# Mutations in a minibinder against a CYTH domain-containing protein

The target was a CYTH domain-containing protein from Oscillospiraceae.

Target sequence: MNSSEPLEIERRFLILRPDTAELDRRCTRVYSMEQTYLLSPPHQTERVRRREGQDGVAFFHTVKIDRTALTRLEQEEAITPEAYEAYLSRRDPMTQTIYKTRYCLPEGPYTFEIDLYPFWPHYAVMEIELPREDAPFRFPHGIRVIRELTGDHRFSNAALSRRIPAENELL

Starting binder sequence: SIFEIVANLLEQIFREDKEAMAKDPELFEEYLQLVKDFVNHYGITAEQVEELKERLRPHVPDVHKPRYEAFFEELLAEVRARQ

This is the structural model for those sequences.
Amino acid sequence: MNSSEPLEIERRFLILRPDTAELDRRCTRVYSMEQTYLLSPPHQTERVRRREGQDGVAFFHTVKIDRTALTRLEQEEAITPEAYEAYLSRRDPMTQTIYKTRYCLPEGPYTFEIDLYPFWPHYAVMEIELPREDAPFRFPHGIRVIRELTGDHRFSNAALSRRIPAENELL
Amino acid sequence: SIFEIVANLLEQIFREDKEAMAKDPELFEEYLQLVKDFVNHYGITAEQVEELKERLRPHVPDVHKPRYEAFFEELLAEVRARQ
């Protein structure tokens, strides 16, 4: 049986940046992440990631292929630090490495992922994976949702690696 | 290798979307374009393109098999010409 299961739907939201003390209290996991994008053909994304959490540092290689409007297939593999360093030499020169802190916040049957970026002091991005596009869910209490970003190509991490919008462009 | 990773993903897409491609010729053409872009971007060899063709073939709707065969015949000719 493959470790991959059928495609899950991801929804993404612009939120006011939560107080990190509150996130530390409520979240089950916190990760510091560095994501470097490699040259890729259209509709495909290749990247490497360094992820640091309480249980140490791990490195990943990810390939994503756009499937339909809101869905992507991806394959992610853990890699060695040496392989990670080798991949960095293949960085797409038109991109910059994206740094973010990810907080994992459980809410009912789902876990929200809240990404804090150093270049946006007042906003953050919140993501949730759902079994289908219209699956019901509740936003976590105390989170101020501004608008949905799902399908807005300007705000994927790959797009941010090419151009980071100023905060006044987010609204 | 990048070939094995992408071939696995493309095979999964074709397998899971077989019925959708049968009903939507434009979707089938979009997926063929994904194959072409992958082959051209990474300089995939003719031997690898032949392997990919065989891996994807079981997942192509019967209605599209003539187009599929023609697509790969053209792609292989282009790849062999540049080797």

All structures and outcomes described here were predicted by computation, and none was measured in an experiment.

(1) The first variant changed binder Asp37 and His41, both in helix 2, to Met. All told, it was predicted to bind far more weakly than the starting design, which remained the template, the best design so far. Asp37 had rested against target Pro42, and His41 against Leu39, Ser40 and Pro41 in the same target loop. The variant could not be placed reliably on the target, and the effects of its two mutations could not be separated.

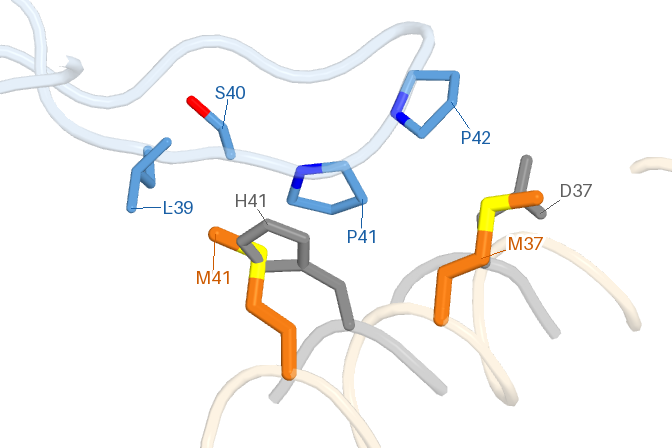
Binder Asp37 and His41 to Met beside target Leu39 to Pro42, with old side chains in gray, new ones in orange and target residues in blue. These views use one predicted model apiece and draw its polar contacts as dashes; only those that persist from model to model count as bonds in the text.

(2) The binder sequence containing Ile13 to Leu and His41 to Phe was predicted to bind more tightly, and became the template. In helix 1, Ile13 had touched target Ile65 and Leu73, whereas Leu13 touched Arg67 and Leu73. Phe41 kept the histidine's contacts with target Leu39, Ser40 and Pro41. A nonpolar ring may suit this leucine and proline surface better, although either mutation could have supplied the gain.

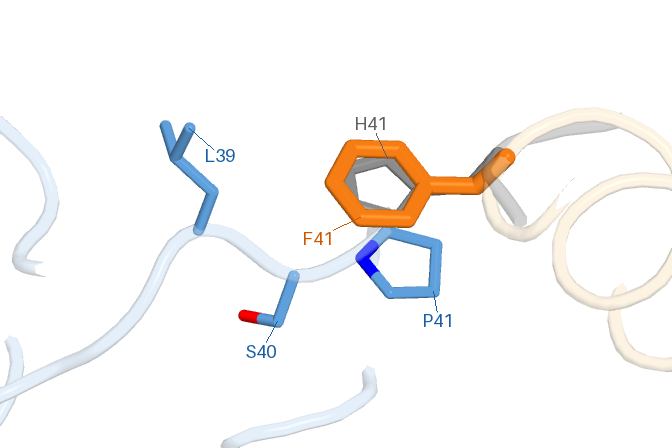
Binder His41 to Phe beside target Leu39, Ser40 and Pro41.

(3) With binder Ile2 changed to Trp and Phe41 to Tyr, computed binding strength was far lower than for the template. Ile2, near the start of helix 1, had only grazed target Glu46 and Val63, while Phe41 had lain against the target loop at Leu39 to Pro41. No dependable binding arrangement emerged to show whether the bulkier tryptophan or the added hydroxyl was responsible.

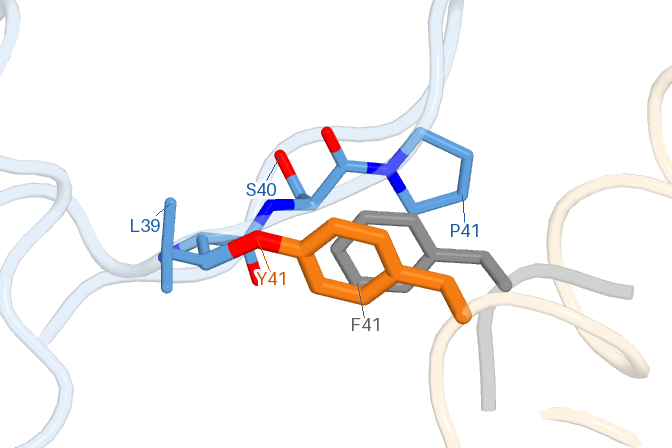
Binder Phe41 to Tyr beside target Leu39, Ser40 and Pro41.

(4) The predicted outcome of mutating binder Ile2 to Tyr and Leu13 to Ile was a large loss of binding. The template's Leu13 had contacted target Arg67 and Leu73, but the variant's placement was uncertain. Since the starting design had accommodated Ile13, an aromatic residue at position 2 was the more suspect change, though it was never tested alone.

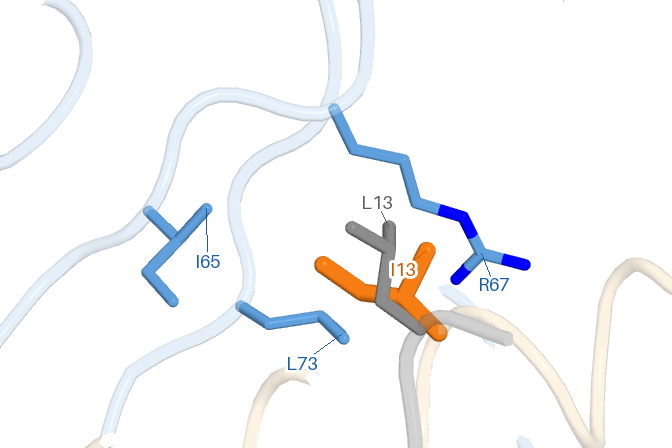
Binder Leu13 to Ile beside target Ile65, Arg67 and Leu73.

(5) All told, the variant changing binder Asn8 to His and Phe41 to Tyr was modelled as binding far more weakly. His8, like the asparagine, only brushed target Gln75 from helix 1. Tyr41 retained the loop contacts and added a hydrogen bond to the backbone of target Ser40, while binder Glu16 lost its salt bridge to target Arg67. These modest changes did not clearly explain so large a drop.

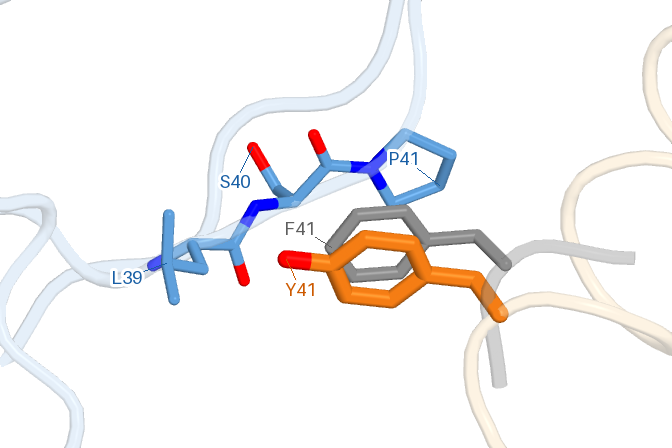
Binder Phe41 to Tyr with target Leu39, Ser40 and Pro41.

(6) The binder sequence containing Leu9 to Trp and Tyr31 to Asp was expected to bind much more loosely. Leu9, in helix 1, had nestled among the target strand residues Val63, Ile65, Leu73, Glu74 and Gln75, while Tyr31 in helix 2 had scarcely reached target Arg67. The variant had no well-defined position on the target. Tryptophan may have been too large for the leucine's site, but the new charge at position 31 could also have contributed.

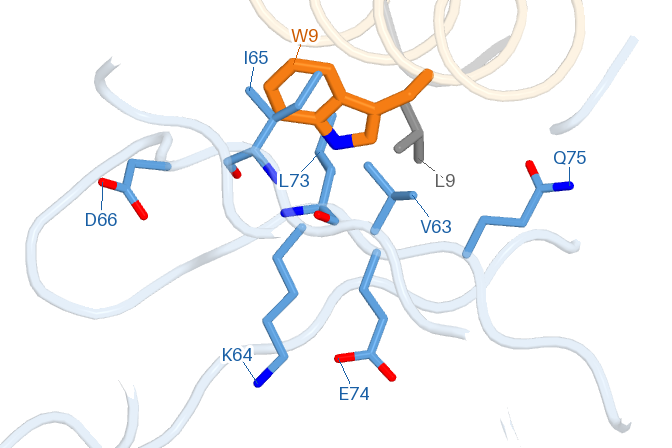
Binder Leu9 to Trp, overlaid on the template's pose, near target Val63 to Asp66 and Leu73 to Gln75.

(7) Predicted binding strength for the variant changing binder Leu9 to Tyr and Leu10 to Met was far below the template's. Both leucines had contacted target Ile65. The binder now adopted a different pose, in which Tyr9 hydrogen-bonded to target Glu107 and lay against it and Gly108, while Met10 had no consistent partner. The move suggested that the new pair fitted the original hydrophobic patch poorly.

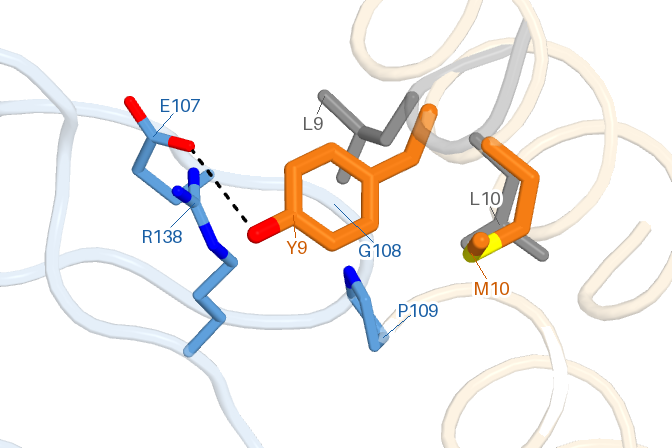
Binder Leu9 to Tyr and Leu10 to Met, with the template overlaid on the variant's pose, near target Glu107, Gly108, Pro109 and Arg138.

(8) The computed outcome of mutating binder Val6 to Thr and Leu10 to Phe was an improvement in binding, and both helix 1 mutations entered the template. Thr6 skimmed target Gln44, Val63 and Ile65 as valine had, and Phe10 kept the contact with Ile65. Elsewhere, binder Ile5 reached target Glu77, and the backbone of binder Leu34 regained a hydrogen bond to target Gln44 seen in the starting design. The helices may have settled more favorably, but neither mutation could be credited alone.

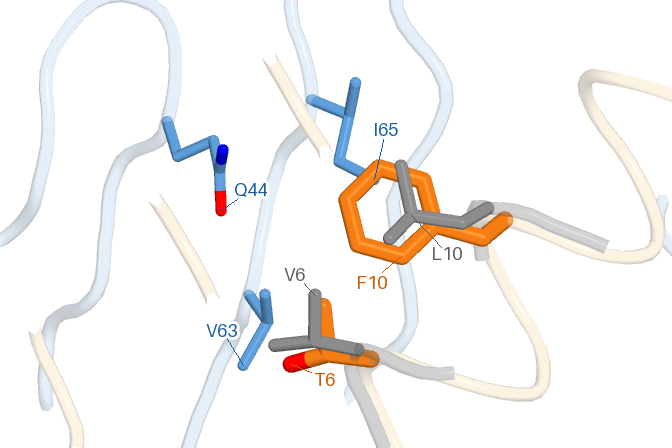
Binder Val6 to Thr and Leu10 to Phe beside target Gln44, Val63 and Ile65.

(9) All told, changing binder Leu13 to Val and Phe41 to Ala gave far weaker predicted binding. Leu13 had leaned on target Arg67 and Leu73, and Phe41 on target Leu39 to Pro41. Shortening both side chains plausibly removed packing from both helices at once, although the modelled complex was too uncertain to confirm this.

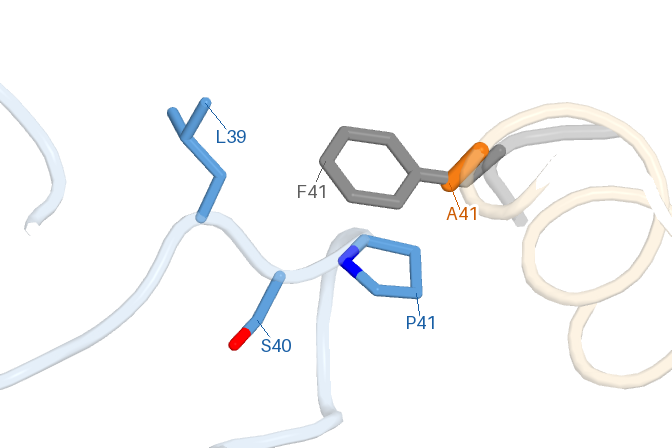
Binder Phe41 to Ala beside target Leu39, Ser40 and Pro41.

(10) The binder sequence containing Leu9 to Tyr and Leu27 to His was predicted to bind much more loosely. Leu9 had occupied the patch around target Val63, Ile65 and Leu73, and Leu27 in helix 2 had touched target Thr68. Each mutation replaced an aliphatic side chain with a more polar ring, and either might explain why no convincing complex was obtained.

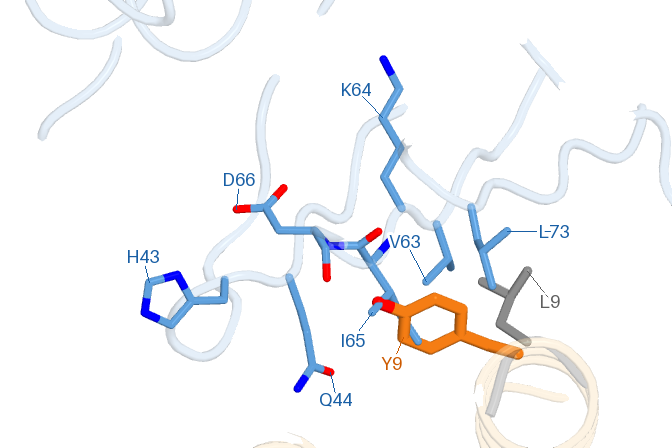
Binder Leu9 to Tyr, overlaid on the template's pose, near target His43, Gln44, Val63 to Asp66 and Leu73.

(11) For binder Leu9 to Tyr alone, computed binding strength was far lower than for the template. Where leucine had sat against the target strands, tyrosine left the binder without a reliable placement. This mutation was therefore sufficient for a large loss, probably because the site suits a compact aliphatic side chain better than a large aromatic one. Variants 6, 7 and 10 agreed with that reading.

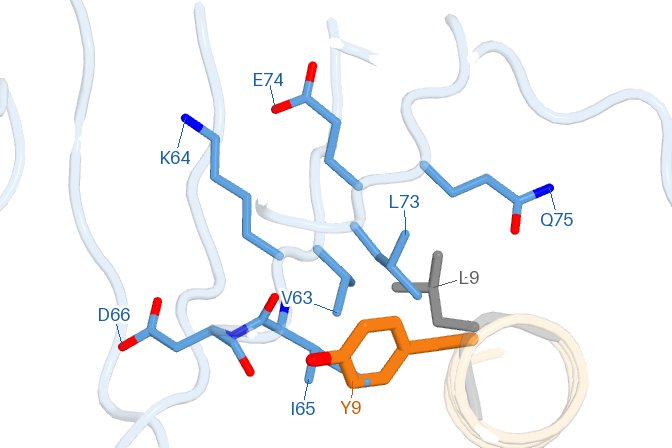
Binder Leu9 to Tyr, overlaid on the template's pose, near target Val63 to Asp66 and Leu73 to Gln75.

(12) The outcome of mutating binder Gln12 to Lys and Phe41 to Leu was essentially no change in predicted binding, so the template was retained. Lys12 in helix 1 kept the glutamine's contact with target Leu73, and added packing on target Pro6 and a salt bridge to Glu8. Leu41 covered the same loop residues as phenylalanine. However, binder Ile5 lost contact with target Glu77, and binder Leu34 with target His43, so gains and losses may have cancelled.

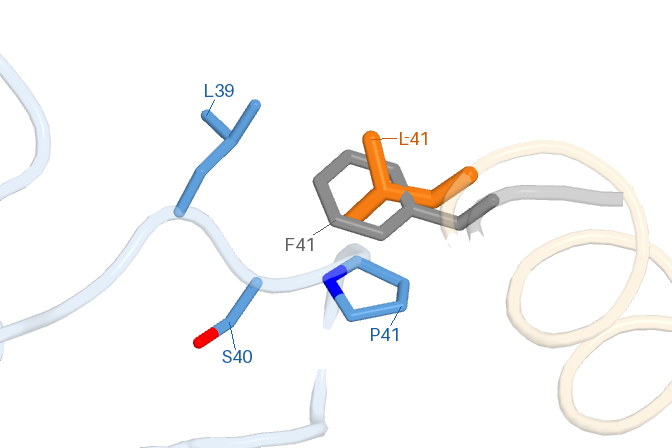
Binder Phe41 to Leu beside target Leu39, Ser40 and Pro41.

(13) All told, the variant changing binder Glu16 to Tyr was predicted to bind more strongly, and it became the template. This helix 1 position gave up its salt bridge to target Arg67 for a hydrogen bond to target Glu5 and packing against Leu7 and Leu73. Binder Gln12 no longer touched target Leu73. Covering the leucines with a ring that also offered a hydroxyl was apparently worth more than the ion pair.

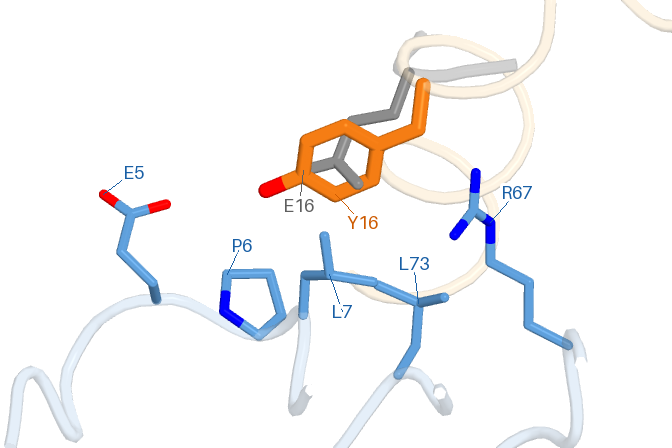
Binder Glu16 to Tyr beside target Glu5, Pro6, Leu7, Arg67 and Leu73.

(14) The binder sequence containing Leu34 to Thr was modelled as binding about as tightly as the template, and was not carried forward. Packing at this helix 2 position shifted from target His43 to Gln44, and binder Ile5 lost contact with target Glu77. The backbone hydrogen bond to target Gln44 persisted, which may explain why a different side chain was tolerated.

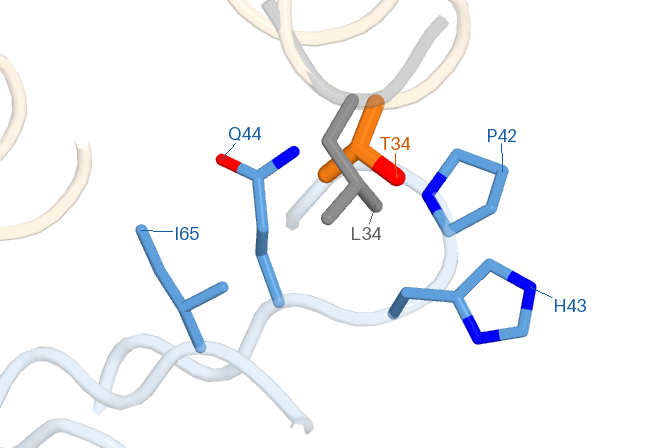
Binder Leu34 to Thr beside target Pro42, His43, Gln44 and Ile65.

(15) With binder Phe10 changed to Glu and Phe38 to Tyr, predicted binding strength was far below the template's. Phe10 had rested on target Ile65, and Phe38 in helix 2 had lightly touched target Pro41 and Gln44. In the variant's altered pose, Glu10 made no stable contact and Tyr38 met target Gly108 and Pro109. A charge facing target Ile65 was a plausible cause, though it was not isolated.

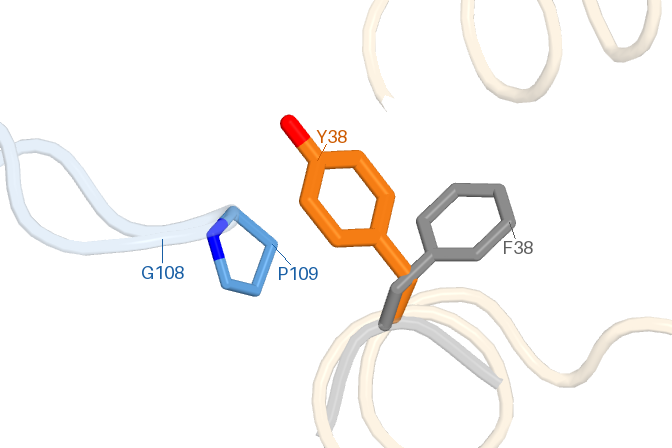
Binder Phe38 to Tyr, with the template overlaid on the variant's pose, near target Gly108 and Pro109.

The best design overall was variant 13, which combined Val6 to Thr, Leu10 to Phe, Ile13 to Leu, Glu16 to Tyr and His41 to Phe. Its interface was modelled with confidence, and its predicted binding was far stronger than that of the starting design.

Final binder sequence: SIFEITANLFEQLFRYDKEAMAKDPELFEEYLQLVKDFVNFYGITAEQVEELKERLRPHVPDVHKPRYEAFFEELLAEVRARQ

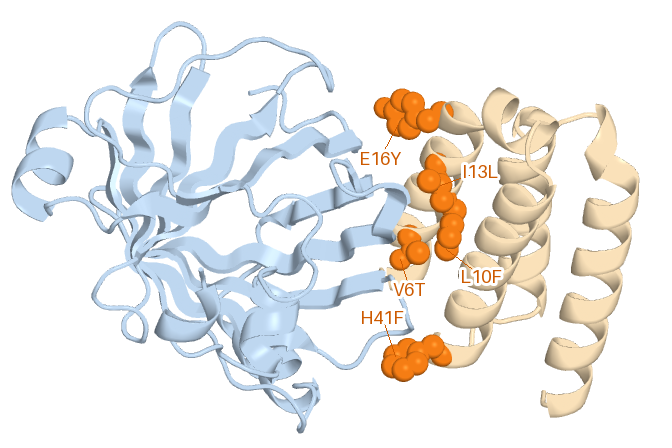
The final complex, with the target in pale blue, the binder in pale orange and side chains that differ from the start as orange spheres.

Against the target's strands, the predictions favored a largely hydrophobic face on helix 1, with binder Ile5, Leu9, Phe10 and Leu13 covering the patch formed by target Val63, Ile65 and Leu73. Single mutations supported leucine over tyrosine at position 9 and tyrosine over glutamate at position 16, with binder Asp17 still supplying a salt bridge to target Arg67. On helix 2, the favored designs placed a sizeable nonpolar side chain at position 41, Phe or possibly Leu, against target Leu39 to Pro41. Binder Asp37 lay against target Pro42, while binder Tyr42 and the backbone of position 34 hydrogen-bonded to target Glu46 and Gln44, respectively.

The clearest thing to avoid was a large aromatic residue at binder position 9. On the weaker evidence of paired mutations, the predictions also disfavored aromatics at position 2, glutamate at 10, shortened side chains at 13 and 41 together, methionines at 37 and 41 together, and tyrosine at 41.